# Substitutions in a minibinder against a Euzebya alpha/beta-fold hydrolase

Target, a hydrolase of the alpha/beta fold family from Euzebya: MRVGRVMATAAAAGATAWLTAHATAPAVRGWSAPNRRDVGDGPLHATATALGDGPVVVALHGITASGRSFGAAFDDLPFVALDVLGFGGSMDADTEGYTRQHHLDALTTTLRGIGVLGRPLVLVGHSMGAVLALHAASRLPGVMGVVAMSAPLYDDEEEGLDRIARTDRLAGLLTTGDLAERVCTWMCNHRTAAGILWPLLAPEWPWPIAADGVLHTWPAYRGSLQSLVLDSGWRDAMDRLAESGVPVLLINGADDPVQVPARAMGLATHPTVALVEVDGAGHELPLSHGAECARAIEARLDRWARTDRT

Starting binder, a 67-residue minibinder: MEEKILKIVKRLIKGSEIFSADNLEIIYSSEEDGIYRFRVLTKDNKLIYVEIDSDGIIDIKPRESVE

Folding the sequences together gives this model.
Amino acid sequence: MRVGRVMATAAAAGATAWLTAHATAPAVRGWSAPNRRDVGDGPLHATATALGDGPVVVALHGITASGRSFGAAFDDLPFVALDVLGFGGSMDADTEGYTRQHHLDALTTTLRGIGVLGRPLVLVGHSMGAVLALHAASRLPGVMGVVAMSAPLYDDEEEGLDRIARTDRLAGLLTTGDLAERVCTWMCNHRTAAGILWPLLAPEWPWPIAADGVLHTWPAYRGSLQSLVLDSGWRDAMDRLAESGVPVLLINGADDPVQVPARAMGLATHPTVALVEVDGAGHELPLSHGAECARAIEARLDRWARTDRT
Amino acid sequence: MEEKILKIVKRLIKGSEIFSADNLEIIYSSEEDGIYRFRVLTKDNKLIYVEIDSDGIIDIKPRESVE
């Protein structure tokens, strides 16, 4: 047998394995591309559905993602999806840094420019974006409630690093310092190549979502990880929301290694905090279980609208 | 169904300082229009309400022992 025939057979087997892994991935099966319009003039990239006259849902994605993570399953809601400062379509936004305050200022300015400040809001966040939603709710007017999907609610940085290290090699790689910085810097300097190579190495993701994963810089990644995940001040934000009576829904995947189940359960003892658990789901809830998450959000829109009318 | 709910609740409260995961007991269950509701009693006489539907979404709300 010629070497070329052995190489062709190995390549065909590799392609078949890739296609099988991709077709069976929960995120690929659960996600389809949203059909939303670009809105506003920055600083953050934003897309929206028809918003109608009632409450507006404002959605914030997780680290190394974009607003496209909220797929078509969310398109029946009055929905605004933002690309968080330094990520996706917002990777080139002017900023002095990626502190919590930088994130909140960019978010607030963008929402004002879209014209949704002053309407009743439901803030929805995934992972990093859930923490940002909690903080934003404590400062924005008219927030009816927060839906926090897969929120990384840690007691300290050590717990956060430990929980993140329990995820697959990519999350651990991006938190290991020198290697992670070198990989991220290469991807930033080679956007076109990285945007093709990364989806090939990550069959568990829908291709557009994997490609979005390279749309950031190391300062954006590292700064946001620190300010919105590892040392996030989420407990102070939760306390302020409880004091003001703003309800919080925690939505967690039953199989999410990033979650601290007993902490979520303890938080839900507070009258304004509720917990939904999605059976069979991991960390990437809006991708793999978008329809379920969208229904939970819609139910809370109705419930919170009734109490807000007083 | 009951065995699954006890397993889920036990996992959720494992390591909790608030709830004991020992000797969990379902003291109430109902089904209405595809919605299942459970009340789970802990060893420490605390209640955990669980609600699920056909989509498998579980709505979980602990209650204080005082009414």
């Amino acid at each position: 047998m010629r070497v070329g025939r052995v190489m062709a057979t190995a390549a065909a087997a590799g392609a078949t394995a890739w296609l099988t892994a991709h077709a069976t991935a929960p995120a690929v099966r659960g996600w389809s591309a949203p059909n939303r319009r670009d809105v506003g003039d920055g600083p953050l990239h934003a897309t929206a559905t028809a918003l109608g006259d009632g409450p507006v849902v404002v959605a914030l994605h997780g680290i190394t993602a974009s607003g496209r993570s909220f797929g078509a399953a969310f398109d029946d809601l009055p929905f605004v999806a933002l690309d968080v400062l330094g990520f996706g379509g917002s990777m080139d936004a002017d900023t002095e840094g990626y502190t919590r305050q930088h994130h909140l200022d960019a978010l607030t300015t963008t929402l004002r420019g879209i014209g949704v400040l002053g309407r009743p809001l439901v803030l929805v966040g995934h992972s990093m974006g859930a923490v940002l939603a909690l903080h934003a709710a404590s400062r924005l007017p008219g927030v009816m409630g927060v839906v926090a999907m897969s929120a990384p609610l840690y007691d300290d940085e050590e717990e956060g690093l430990d929980r993140i290290a329990r995820t697959d090699r990519l999350a651990g790689l991006l938190t290991t310092g020198d290697l992670a910085e070198r990989v991220c810097t290469w991807m930033c300097n080679h956007r076109t190549a990285a945007g093709i190579l990364w989806p090939l190495l990550a069959p568990e993701w829908p291709w557009p979502i994997a490609a979005d994963g390279v749309l950031h810089t190391w300062p954006a990644y590292r700064g946001s990880l620190q300010s919105l995940v590892l040392d996030s001040g989420w407990r102070d934000a939760m306390d302020r929301l409880a004091e003001s009576g703003v309800p919080v829904l925690l939505i967690n995947g039953a199989d999410d290694p990033v979650q601290v189940p007993a902490r979520a359960m303890g938080l839900a003892t507070h009258p304004t905090v509720a917990l939904v658990e999605v059976d069979g789901a991991g960390h990437e809830l809006p991708l793999s279980h978008g329809a379920e998450c969208a229904r939970a959000i819609e139910a809370r829109l109705d419930r919170w609208a009734r109490t807000d009318r007083t | 169904m009951e065995e699954k709910i006890l397993k889920i609740v036990k996992r959720l409260i494992k390591g909790s300082e608030i709830f004991s995961a020992d000797n969990l007991e379902i003291i109430y269950s109902s089904e209405e229009d595809g919605i299942y509701r459970f009340r789970v009693l802990t060893k420490d006489n605390k209640l955990i309400y669980v609600e699920i539907d056909s989509d498998g979404i579980i709505d979980i709300k602990p209650r204080e022992s005082v009414e």

Every structure and outcome below is computed, not measured: likely, perhaps, but unverified.

The site on the target combines helix residues (Pro261, Ala262, Met265, Gly266, Ala268, Thr269, Glu292), strand residues (Val273, Leu275 to Val278) and loop residues (Ala254, His270, Pro271, Asp279). It is largely greasy, with acidic groups at Glu277, Asp279 and Glu292.

In the starting model, the binder meets it with its first helix and its fourth strand. On the helix, Lys4 and Arg11 form salt bridges with target Asp279 and Glu277. On the strand, the backbones of Ile58 and Ile60 hydrogen-bond to Glu277 and Leu275, and the Lys61 side chain hydrogen-bonds to the backbone of Ala268, His270 and Val273. Ile13, Phe19, Ile48, Ile60 and Pro62 all lie against Met265.

Each trial makes one substitution in the reference, the best design so far. The first reference is the starting binder.

## Trial 1: Arg11→Ile

Arg11 sits on the binder's first helix, where its positive charge pairs with target Glu277. Does Arg11→Ile strengthen how the binder holds onto the target?

Result: No, binding is predicted to get much weaker. The model no longer places the binder with confidence, so there are no new contacts to interpret. A likely reason is that isoleucine has no charge to offer Glu277. The reference stays as it was.

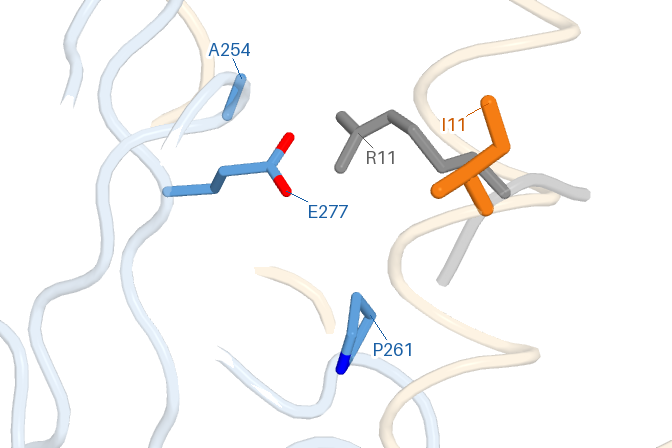
Close-up of Arg11→Ile laid onto the earlier design's pose, with the old side chain gray, the new one orange, and target residues Ala254, Pro261 and Glu277 blue. Throughout, dashed lines are the polar contacts of just the one model drawn; a bond that most other predictions lack is treated as absent in the text.

## Trial 2: Leu12→Phe

Leu12 is next along the helix. Its backbone hydrogen-bonds to target Ala262, and its side chain rests against Glu277. How would you characterise the impact of Leu12→Phe on the bound state?

Result: The bound state is predicted to be strongly destabilised. Again no reliable placement emerges. Phenylalanine is bulkier than leucine, and the extra size may not fit here. The reference is unchanged.

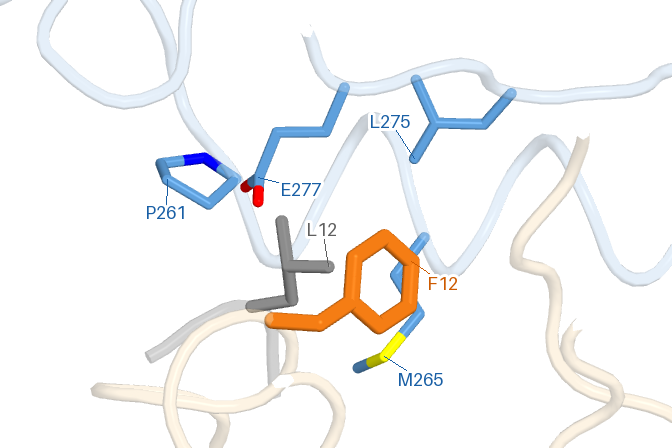
Close-up of Leu12→Phe, with target residues Pro261, Met265, Leu275 and Glu277.

## Trial 3: Asp59→Lys

Asp59 lies on the binder's fourth strand, against target Val276. For binding to the target, is the Asp59→Lys variant an upgrade or a downgrade?

Result: An upgrade, by the model's prediction. Lys59 itself makes only light contact with Leu275 and Val276, while its neighbours gain: Ile58 now meets Asp279, and Ile60 meets Glu277. Swapping a negative charge for a positive one plausibly suits a site with several acidic residues. Lys59 is carried forward in the new reference.

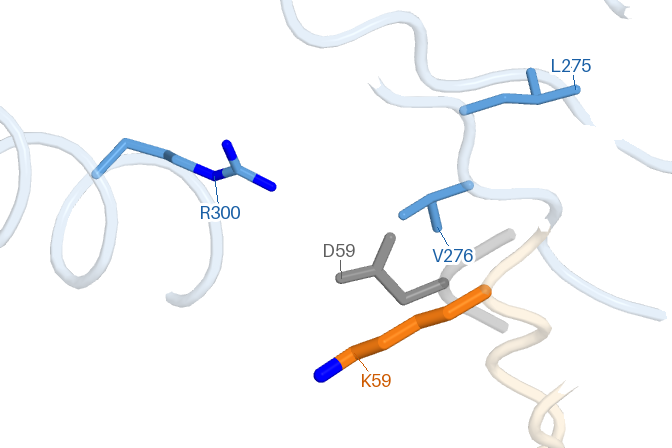
Close-up of Asp59→Lys, with target residues Leu275, Val276 and Arg300.

## Trial 4: Ile13→Thr

Ile13, on the first helix, presses against target Met265. How would Ile13→Thr change the binder's engagement with the target?

Result: It is predicted to weaken engagement, plainly though not drastically. Thr13 keeps only a faint touch on Met265. Leu12 gains contact with Pro261 and Phe19 with Met265, but these do not make up the difference. Threonine is smaller and more polar, so it probably offers Met265 less greasy surface. Ile13 stays in the reference.

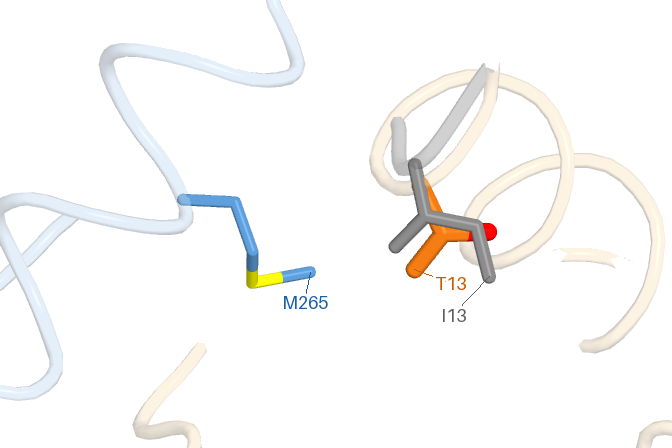
Close-up of Ile13→Thr, with target residue Met265.

## Trial 5: Ile60→Val

Ile60, on the fourth strand, touches target Met265, Leu275 and Glu277, and its backbone hydrogen-bonds to Leu275. Does the Ile60→Val variant show enhanced affinity over the reference?

Result: No, predicted affinity is much diminished. Val60 keeps the backbone bond and the Met265 contact but loses its side-chain contacts with Leu275 and Glu277. Elsewhere, Gly56 loses a backbone hydrogen bond with Asp279, while Leu12 gains Glu277 and Phe19 gains Met265. Valine is one carbon smaller, which may leave this spot underfilled. Ile60 stays.

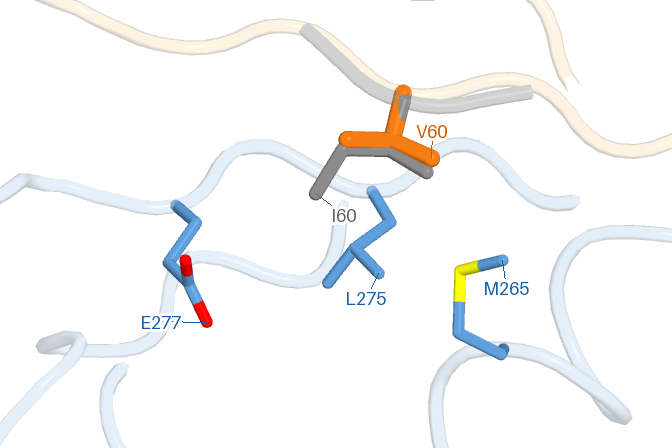
Close-up of Ile60→Val, with target residues Met265, Leu275 and Glu277.

## Trial 6: Arg11→Asn

In the current reference, Arg11 lies against target Ala254 as well as bridging to Glu277. Does Arg11→Asn strengthen the binder's hold on the target?

Result: No, the hold is predicted to become much weaker, with no dependable pose. Asparagine is polar but neutral and shorter, so it cannot replace the salt bridge, which probably matters here. Arg11 stays.

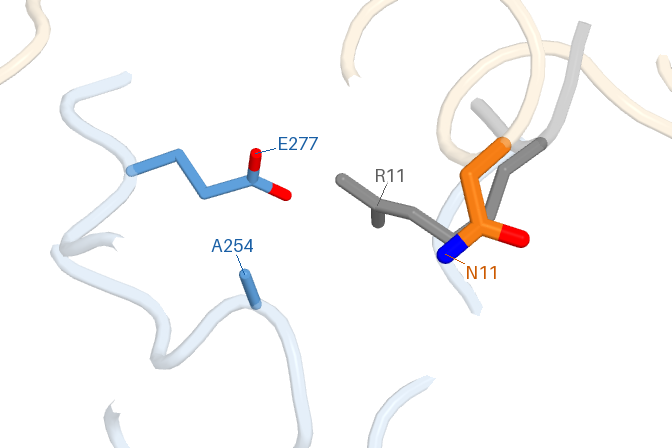
Close-up of Arg11→Asn, with target residues Ala254 and Glu277.

## Trial 7: Pro62→Arg

Pro62, near the end of the fourth strand, sits against target Met265, Ala268 and Thr269. How would you characterise the impact of Pro62→Arg on the bound state?

Result: The bound state is predicted to be strongly destabilised, and the model cannot settle on a pose. Arginine is much larger and charged, a likely mismatch for a compact, mostly nonpolar contact. Pro62 stays.

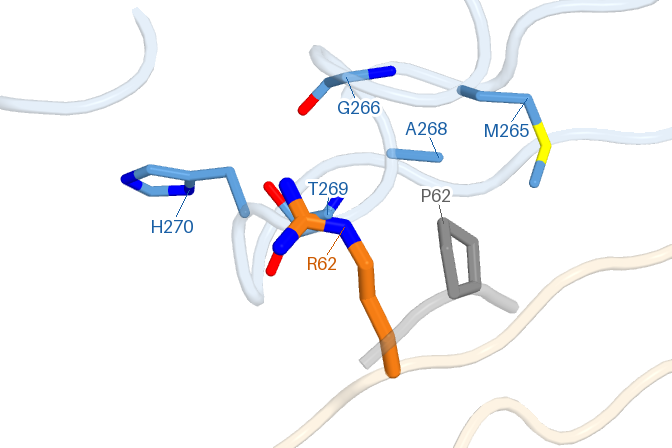
Close-up of Pro62→Arg laid onto the earlier design's pose, with target residues Met265, Gly266, Ala268, Thr269 and His270.

## Trial 8: Ile48→Met

Ile48, on the third strand, contacts target Met265. Is the Ile48→Met variant an upgrade or a downgrade for binding?

Result: A downgrade, and a large one by prediction. The binder shifts on the target, and Met48 has no lasting contact with it. Gly56 loses its backbone bond with Asp279, and Ile57 trades Val278 and Glu292 for Val276. Leu12 gains Glu277 and Val50 gains Met265. Both side chains are greasy, so the difference may lie in methionine's longer, more flexible shape. Ile48 stays.

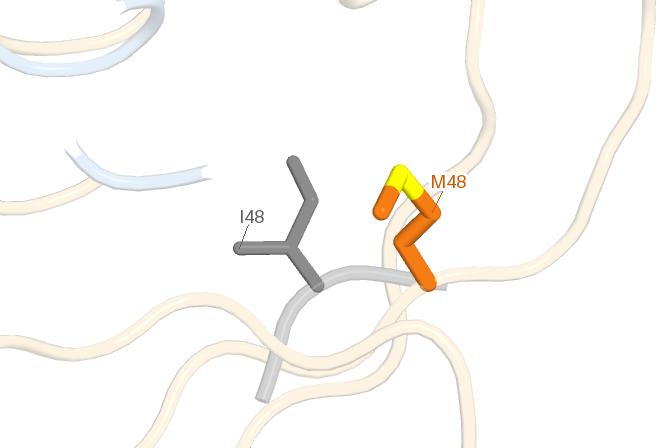
Close-up of Ile48→Met with the old binder laid onto the new pose; no target residue is close enough to be drawn.

## Trial 9: Arg11→Leu

Arg11 still touches target Ala254 and pairs with Glu277. How would Arg11→Leu change the binder's engagement with the target?

Result: It is predicted to weaken engagement greatly, again without a trustworthy pose. Leucine, like isoleucine, is neutral and greasy, and presumably leaves Glu277 without its partner. Arg11 stays.

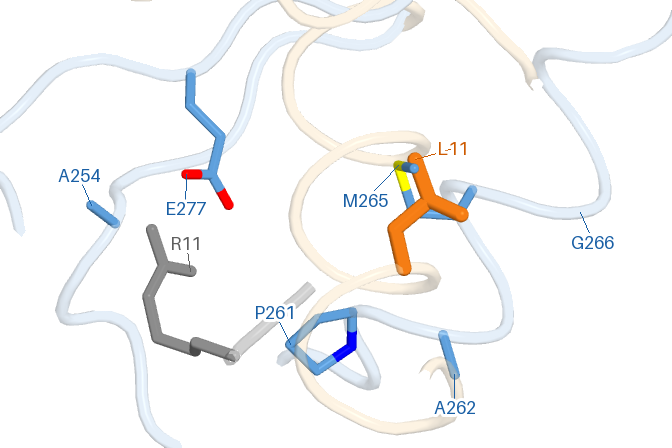
Close-up of Arg11→Leu laid onto the earlier design's pose, with target residues Ala254, Pro261, Ala262, Met265, Gly266 and Glu277.

## Trial 10: Phe19→Asn

Phe19, in a binder loop, lies against target Thr269. Does the Phe19→Asn variant show enhanced affinity over the reference?

Result: No, predicted affinity is much diminished, and the binder's placement becomes uncertain. Asparagine is small and polar, so it likely gives up the broad aromatic surface that phenylalanine provides. Phe19 stays.

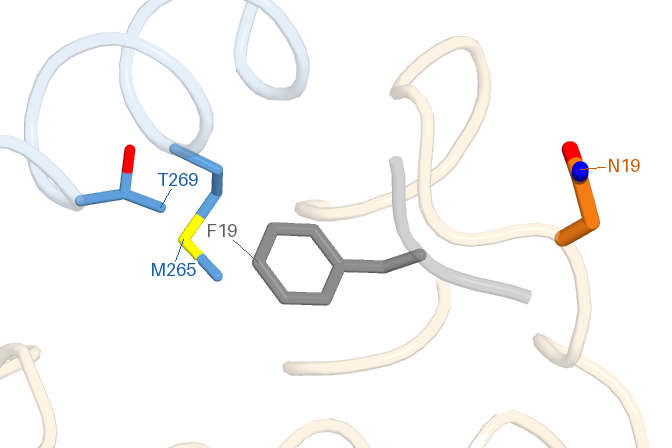
Close-up of Phe19→Asn laid onto the earlier design's pose, with target residues Met265 and Thr269.

## Trial 11: Glu64→Leu

Glu64 is in the loop after the fourth strand and has only a glancing contact with target Thr269. Does Glu64→Leu strengthen how the binder holds onto the target?

Result: Yes, it is predicted to strengthen binding. Leu64 rests more fully against Thr269. A greasy side chain probably makes better use of this contact than a charged one. Leu64 joins Lys59 in the new reference.

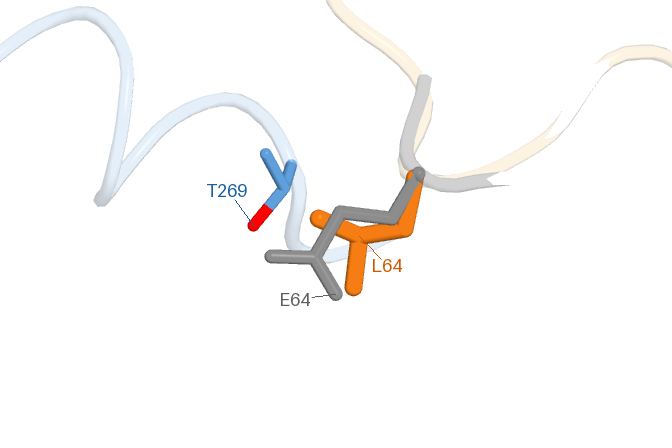
Close-up of Glu64→Leu, with target residue Thr269.

## Trial 12: Arg37→Tyr

Arg37, on the second strand, has no lasting contact with the target. How would you characterise the impact of Arg37→Tyr on the bound state?

Result: The bound state is predicted to be essentially unaltered. Tyr37 has no lasting contact either, which fits a position away from the interface. The reference keeps Arg37.

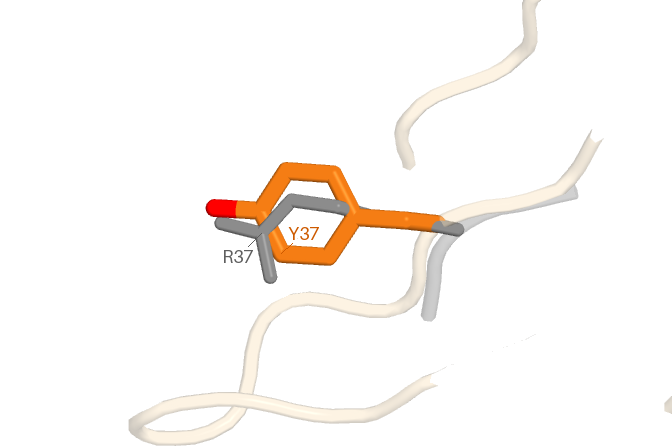
Close-up of Arg37→Tyr; no target residue is close enough to be drawn.

## Trial 13: Leu12→Lys

Leu12 now rests against target Met265, with its backbone still bonded to Ala262. Is the Leu12→Lys variant an upgrade or a downgrade?

Result: A downgrade, predicted to be large. Yet Lys12 keeps the backbone bond and the Met265 contact, adds Pro261 and Glu277, and even forms a salt bridge with Glu277. The contacts do not explain the loss. Leu12 stays.

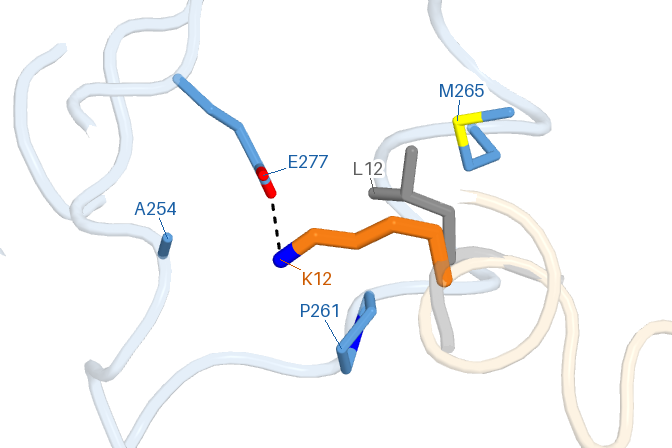
Close-up of Leu12→Lys, with target residues Ala254, Pro261, Met265 and Glu277.

## Trial 14: Arg11→Met

Arg11 pairs with target Glu277 in the reference. How would Arg11→Met change the binder's engagement with the target?

Result: It is predicted to weaken engagement greatly, with no pose to rely on. Methionine is long and flexible but uncharged, which suggests that length alone cannot stand in for arginine's charge. Arg11 stays.

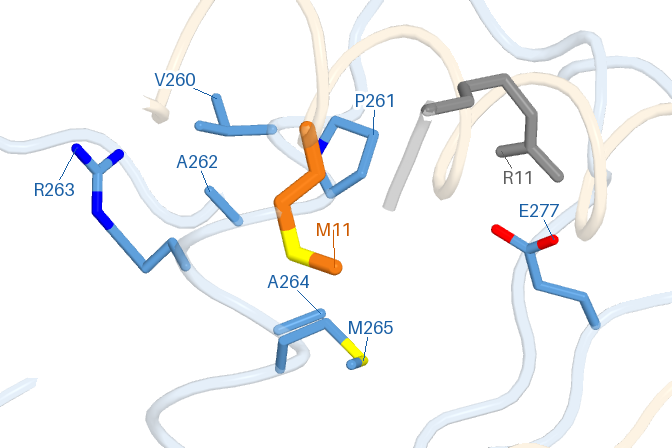
Close-up of Arg11→Met laid onto the earlier design's pose, with target residues Val260, Pro261, Ala262, Arg263, Ala264, Met265 and Glu277.

## Trial 15: Ser16→Asp

Ser16, in the loop after the first helix, lightly touches target Ala262. Does the Ser16→Asp variant show enhanced affinity over the reference?

Result: No, predicted affinity is much diminished. Asp16 makes fuller contact with Ala262, and binder Asp55 gains a salt bridge with target Arg295, so the listed contacts leave the loss unexplained. Ser16 stays.

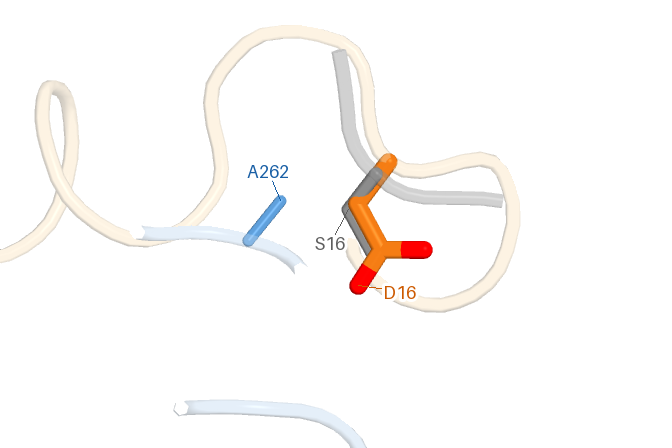
Close-up of Ser16→Asp, with target residue Ala262.

## The best design

The overall best is the reference from Trial 11, which carries Asp59→Lys + Glu64→Leu. It is predicted to bind far better than the starting binder.

Final binder: MEEKILKIVKRLIKGSEIFSADNLEIIYSSEEDGIYRFRVLTKDNKLIYVEIDSDGIIKIKPRLSVE

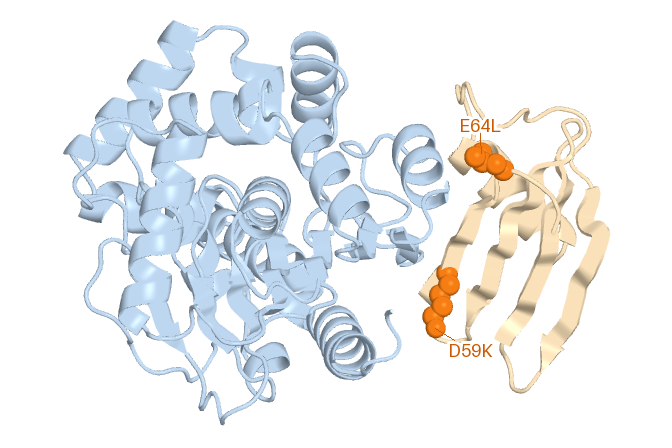
The whole final complex, target pale blue and binder pale orange, with the side chains that differ from the start as orange spheres.

## What this target wants from a binder

The predictions favor a positive charge facing target Glu277. Arg11 fills that role, and all four neutral replacements, whether greasy or polar, are predicted to be far worse. Charge alone is not a recipe, though: Lys12 also reaches Glu277 and still fares badly, so position 12 is best left as leucine.

Around Met265 and Thr269, the predictions favor well-fitted nonpolar side chains: isoleucine at 13, 48 and 60, phenylalanine at 19, proline at 62 and leucine at 64. Polar or charged replacements tested at 13, 19 and 62 lose ground, and even the greasy swaps Ile48→Met and Ile60→Val are costly, so shape seems to matter as well as greasiness.

At position 59, lysine is preferred to aspartate, plausibly because of the acidic surroundings. Position 16 does not tolerate aspartate in the model, for reasons the contacts do not show. Position 37 appears neutral, at least to tyrosine.

Lys4, Lys61 and the backbone bonds of the fourth strand also hold the modelled interface together. No trial changes Lys4 or Lys61, so keeping them is a sensible precaution, not a tested lesson.